# Editing a nanobody against HPr

A leucine juts from a helix of HPr, a phosphocarrier protein from Clostridia, and the nanobody examined here settles over it. Every structure and binding change below is computed by a model, not measured.

Target sequence: MREYLYELNDPMGLHARPASLIFMEARKYCCSIEAHWESDKADCKSLLSLMGLGVTGGSVIRFKFDGEDEDAAITGIRAVLEKI

Starting nanobody: EVQLVESGGGVVQPGRSLRLSCAASGFTLSDALIHWVRQAPGKGLEWIGNIKSSGSTKYNPSLKSLVTISRDDSTNTLYLQMNSLRAEDTAIYYCASDGYDGDSSSYRDGGNDYWGKGTLVTVSS

Predicted structure:
Amino acid sequence: MREYLYELNDPMGLHARPASLIFMEARKYCCSIEAHWESDKADCKSLLSLMGLGVTGGSVIRFKFDGEDEDAAITGIRAVLEKI
Amino acid sequence: EVQLVESGGGVVQPGRSLRLSCAASGFTLSDALIHWVRQAPGKGLEWIGNIKSSGSTKYNPSLKSLVTISRDDSTNTLYLQMNSLRAEDTAIYYCASDGYDGDSSSYRDGGNDYWGKGTLVTVSS
Repeated sequence: MREYLYELNDPMGLHARPASLIFMEARKYCCSIEAHWESDKADCKSLLSLMGLGVTGGSVIRFKFDGEDEDAAITGIRAVLEKI
Repeated sequence: EVQLVESGGGVVQPGRSLRLSCAASGFTLSDALIHWVRQAPGKGLEWIGNIKSSGSTKYNPSLKSLVTISRDDSTNTLYLQMNSLRAEDTAIYYCASDGYDGDSSSYRDGGNDYWGKGTLVTVSS
């Protein structure tokens, strides 16, 4: 299992655009990819789940990767997050 | 077959209230996490809020004071109450499920999103 902490600076939070970018990348991998914020979590392979986290700008999101291709997944997701 | 059907949209004057309905079939709403989402003309999707199987609700912070989500288990129907409507609330409103059951930390196997066709709300003088 791998983790990556990301500070979301978009003032509109995890709205449809950044959520879509994460979602489209996450679907490339077989491992589970979860976004955790406060006491809630979202499946990164569900656009609705990501938006439903309700994350606000300035929040730190913890991404968790667990599976055979988790190393490729964390690399790909980090690249997407840097473009948000 | 899982289906979600929204209704209650239409043309409404600014400052008025409107209640939208989402009728579910093929599953029980109290077993699922259901969301309301909207899309204004030329804009991306905006998440409004959700209701868990327990009945617990969560809302988009920017809309929290304007909307209320409720559920009637006897009719298997979800509602979105919107108050003090403004022109910027003009959108297609959808109810949707992300395959999460709302009462566990696990997602349902085969976790595809299910969406209704939407109902159009136009706020215009």

Residues are numbered sequentially along each chain, not by an antibody scheme. That leucine is HPr's Leu48, surrounded by the binder's His35, Ala96 and Asp98. The binder's framework Trp47 lies against target Met51, Gly52 and Gly54, while its CDR2 and CDR3 loops reach a charged strand carrying Asp40, Lys41 and Asp43.

Each candidate edits the nanobody and is compared with the parent sequence, the best design so far.

## Lys52Arg + Ala96Lys + Asp98Lys

Predicted affinity falls sharply, and the model finds no reliable pose. In the parent, CDR2's Lys52 only grazes target Asp40, while Ala96 and Asp98 in CDR3 touch target Leu48. Two long, charged lysines probably crowd that leucine, though the edits cannot be separated.

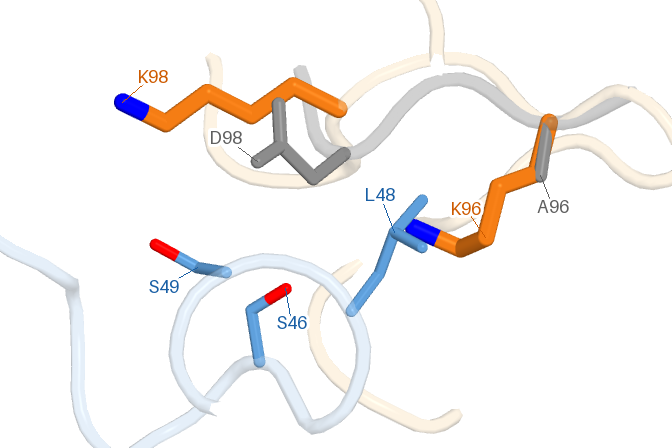
Asp98Lys and Ala96Lys on the parent's pose, with old side chains gray, new ones orange, and target Ser46, Leu48 and Ser49 blue. These views use one predicted model apiece and draw its polar contacts as dashes; the discussion ignores those that don't recur across predictions.

## Ser97Arg + Asp113Ile

This CDR3 pair is predicted to weaken binding greatly. Ser97 originally brushes target Leu48, and Asp113 hydrogen-bonds to target Ser46. Isoleucine cannot make that bond and arginine may be too bulky, but the new arrangement is uncertain.

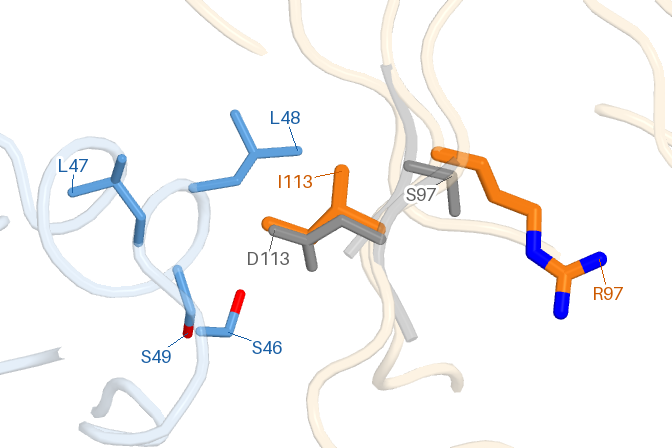
Asp113Ile and Ser97Arg on the parent's pose, beside target Ser46 through Ser49.

## Lys52Tyr + Lys58Tyr

With two tyrosines in CDR2, the nanobody is far less likely to bind, by the model. The parent's Lys58 forms a salt bridge with target Asp40 and a hydrogen bond to the backbone of target Leu53. No trustworthy pose emerges, plausibly because both positive charges near Asp40 are gone.

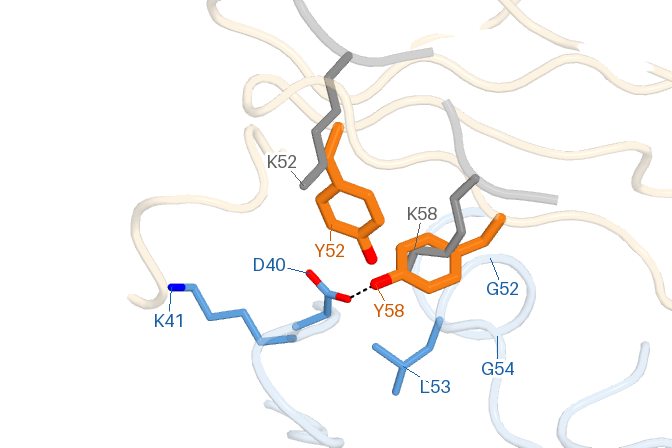
Lys58Tyr and Lys52Tyr near target Asp40, Lys41 and Leu53.

## Ser105Asp

Predicted affinity holds about level, so the parent sequence stays. In CDR3, Ser105 hydrogen-bonds through its backbone to target Lys41, whereas aspartate makes a salt bridge to it. One polar contact seems to substitute for another.

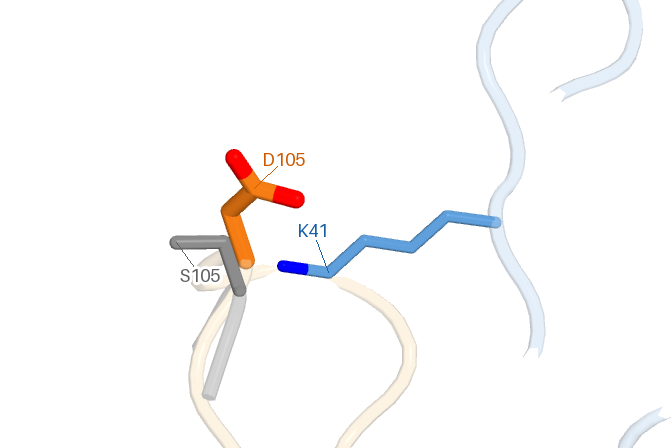
Ser105Asp beside target Lys41.

## His35Asp

This single CDR1 edit sends predicted affinity steeply down and leaves the pose unresolved. Histidine's ring rests against target Leu48. A smaller, charged aspartate likely makes a poor cover for that hydrophobic side chain.

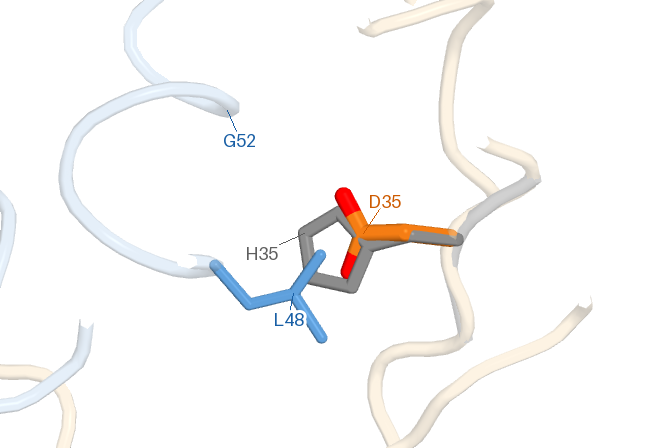
His35Asp on the parent's pose, with target Leu48 and Gly52.

## Ala96Lys + Ser105Thr + Tyr107Asp

The model rates this CDR3 candidate much less likely to bind and cannot place it confidently. In the parent, Tyr107 leans on target Asp43 and hydrogen-bonds to its backbone and to target Ser49. Aspartate could repel Asp43, and lysine could crowd target Leu48; threonine's share is unknown.

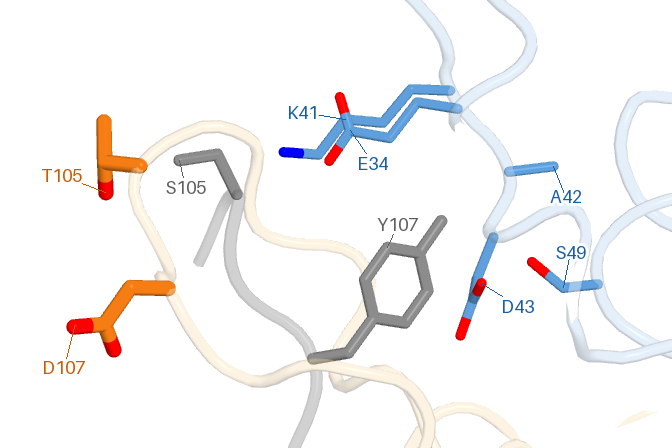
Tyr107Asp and Ser105Thr on the parent's pose, near target Lys41, Asp43 and Ser49.

## Ser105Arg + Asp113Ala

Predicted affinity decreases. Alanine cannot keep Asp113's hydrogen bond to target Ser46, and arginine brings positive charge toward target Lys41. Either might matter, and there is no dependable pose to decide between them.

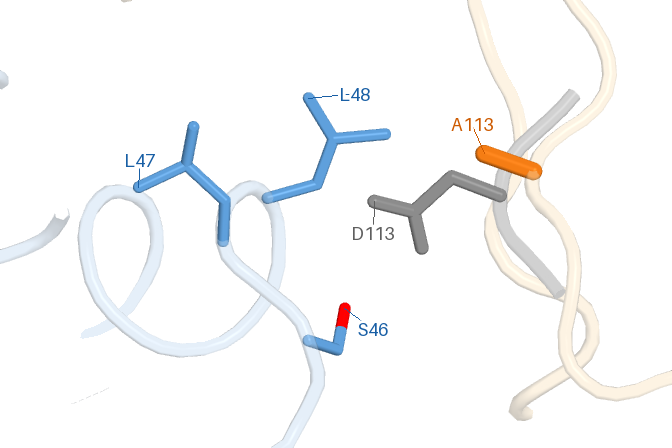
Asp113Ala near target Ser46, Leu47 and Leu48.

## Tyr107Glu + Asp113Leu

Together these edits are predicted to weaken binding severely. The pose is uncertain, but glutamate would put a like charge beside target Asp43, and leucine offers target Ser46 no hydrogen-bonding partner.

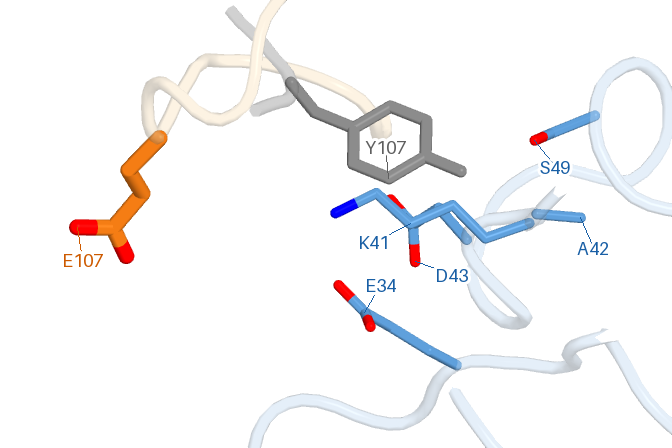
Tyr107Glu on the parent's pose, near target Lys41, Asp43 and Ser49.

## Leu29Val + Ile34Met + Gly102Tyr

Predicted affinity rises, and this candidate becomes the parent sequence. Positions 29 and 34 in CDR1 and 102 in CDR3 make no consistent target contact before or after. Elsewhere, the binder's framework Trp115 now meets target Leu48. The effect may be indirect, but the contacts do not show which edit is responsible.

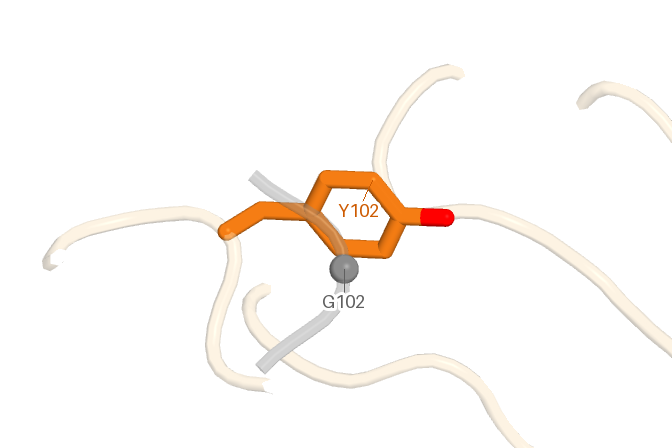
Gly102Tyr, with no target residue near enough to draw.

## Tyr107Arg + Asn112Glu

This CDR3 pair is predicted to strengthen binding, and both edits carry forward. Where this parent's Tyr107 simply rests against target Asp43, arginine forms a salt bridge. Position 112 has no lasting contact either way.

Charge pairing is an attractive explanation, though not an isolated one: binder Tyr100 also gains a hydrogen bond to target Glu34, and binder Tyr102 settles against target Lys41.

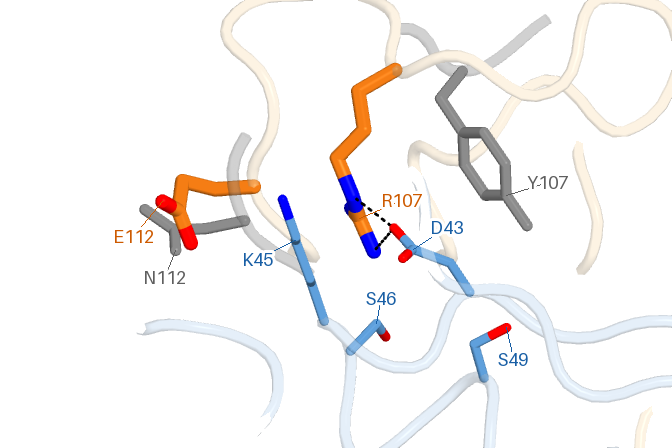
Tyr107Arg and Asn112Glu with target Asp43, Lys45, Ser46 and Ser49.

## Tyr102Gly + Asp103Ser + Ser105Tyr

Predicted affinity is essentially unchanged, and the parent sequence is kept. Glycine gives up Tyr102's contacts with target Lys41 and Ser49, while position 103 stays uninvolved. Tyr105 replaces serine's hydrogen bonds to target Glu34 and Lys41 with packing against Lys41 and a bond to the backbone of target Ser39. Binder Tyr100 switches from Glu34 to the backbone of target Asp43. Gains and losses appear to cancel.

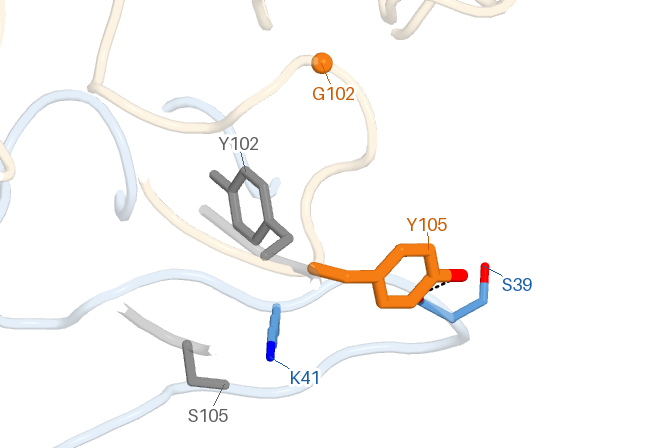
Ser105Tyr and Tyr102Gly near target Ser39 and Lys41, with the parent laid onto the new pose.

## Ser105Asp on the current parent

Predicted affinity increases, and aspartate joins the parent sequence. Serine's hydrogen bonds to target Glu34 and Lys41 give way to a salt bridge with Lys41, plus a hydrogen bond to it from Asp105's backbone. That apparently outweighs binder Tyr100 losing Glu34 and binder Tyr102 no longer lying against Lys41. The same edit is neutral in the starting design, where it makes only the salt bridge, so context matters.

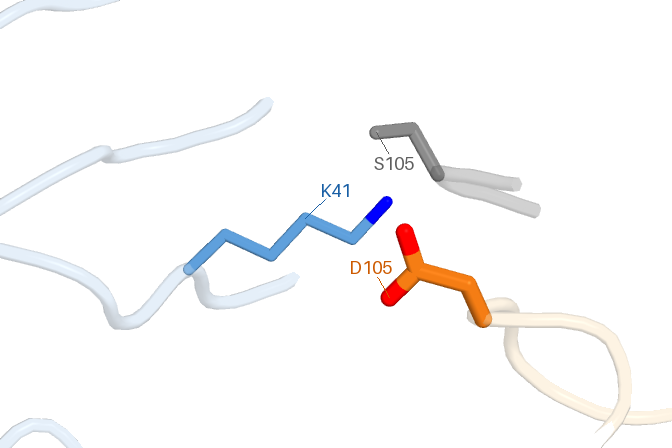
Ser105Asp beside target Lys41, with the parent laid onto the new pose.

## Asp105Ile

Isoleucine makes the nanobody less likely to bind, by the model. Both links to target Lys41 disappear and nothing steady replaces them, which supports a role for the charge pair.

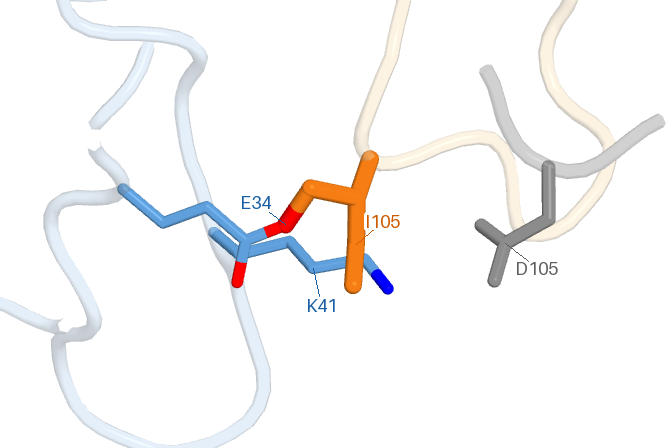
Asp105Ile near target Glu34 and Lys41, with the parent laid onto the new pose.

## Lys52Tyr + Asp105Gln

Predicted affinity falls a long way, with no convincing pose. In this parent, Lys52 forms a salt bridge with target Asp40, as Asp105 does with target Lys41. Neutral replacements can sustain neither bridge, a likely cause of the drop.

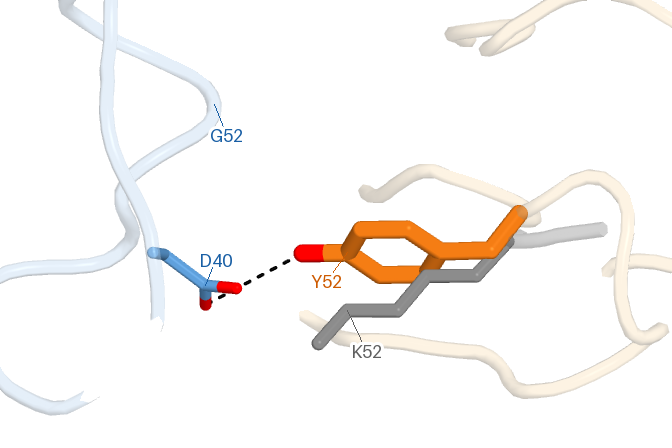
Lys52Tyr near target Asp40 and Gly52.

## Lys52Ala

Alanine alone is predicted to weaken binding drastically. The salt bridge to target Asp40 vanishes, and a new hydrogen bond from binder Lys58 to the backbone of target Gly52 does not compensate. This candidate isolates Lys52, whose charge and reach both seem suited to the site.

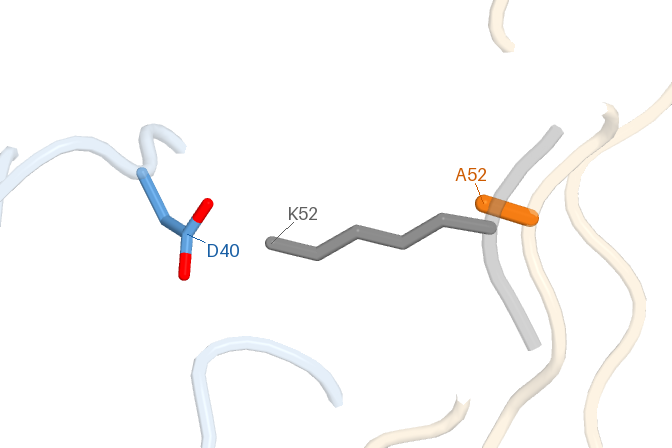
Lys52Ala beside target Asp40.

## Lys52Asn + Ser97Arg + Asp113Ile

Predicted affinity decreases steeply, and the model cannot settle on a complex. Asparagine lacks the charge to pair with target Asp40, isoleucine cannot bond to target Ser46, and arginine adds bulk near target Leu48. Any of these could contribute.

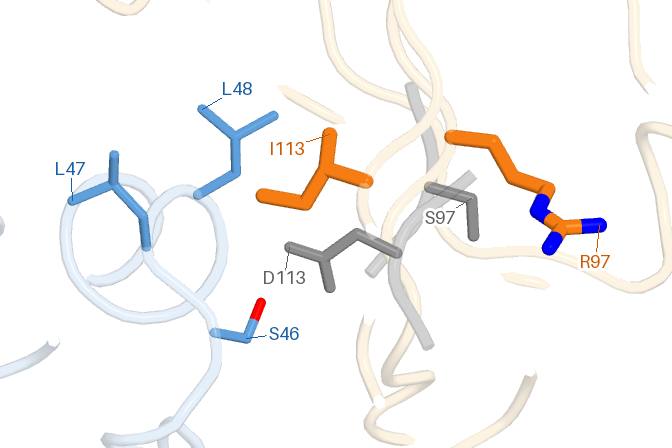
Asp113Ile and Ser97Arg near target Ser46, Leu47 and Leu48.

## Asp98Asn + Asp105Gly

By the model, this candidate is far less likely to bind. Asn98 still touches target Leu48 but loses Ser49, and Gly105 lets go of target Lys41. Binder Arg107 also stops packing against target Asp43. A flexible glycine may loosen CDR3, though neither edit is tested alone.

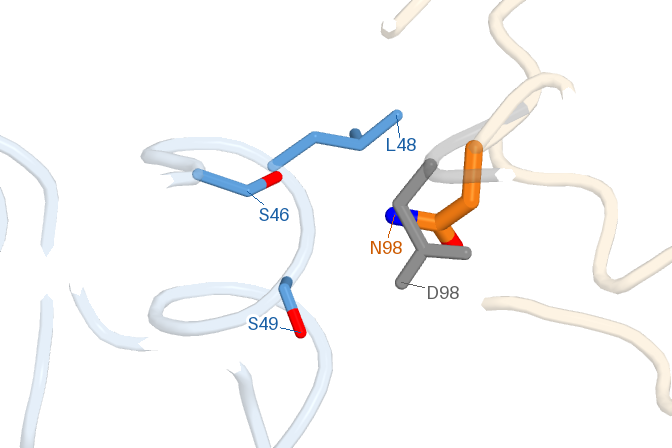
Asp98Asn with target Ser46, Leu48 and Ser49.

## The best design and what HPr asks of it

The best candidate carries Leu29Val + Ile34Met + Gly102Tyr + Ser105Asp + Tyr107Arg + Asn112Glu. Its predicted affinity is far above the starting design's, and its interface is modelled with confidence.

Final sequence: EVQLVESGGGVVQPGRSLRLSCAASGFTVSDALMHWVRQAPGKGLEWIGNIKSSGSTKYNPSLKSLVTISRDDSTNTLYLQMNSLRAEDTAIYYCASDGYDYDSDSRRDGGEDYWGKGTLVTVSS

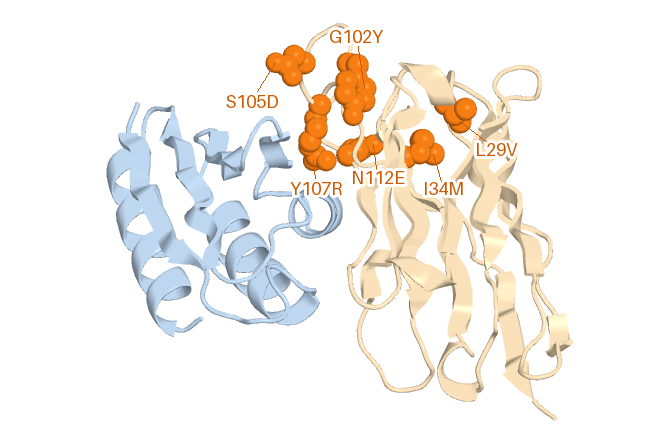
The final complex, with HPr pale blue, the nanobody pale orange, and side chains that differ from the start as orange spheres.

The predictions favor a snug enclosure for target Leu48, built from binder His35, Ala96, Asp98 and Trp115, with Trp47 covering target Met51 and the nearby glycines. Along the strand they favor complementary charges: binder Lys52 and Lys58 for target Asp40, Asp105 for target Lys41, and Arg107 for target Asp43. Binder position 113 appears to need a hydrogen-bond acceptor for target Ser46, although it is never edited alone.

The clearest things to avoid, each predicted from a single edit, are aspartate at 35, alanine at 52 and isoleucine at 105. Combined edits also argue, less directly, against long positive side chains around target Leu48, acids at binder position 107 and nonpolar residues at 113.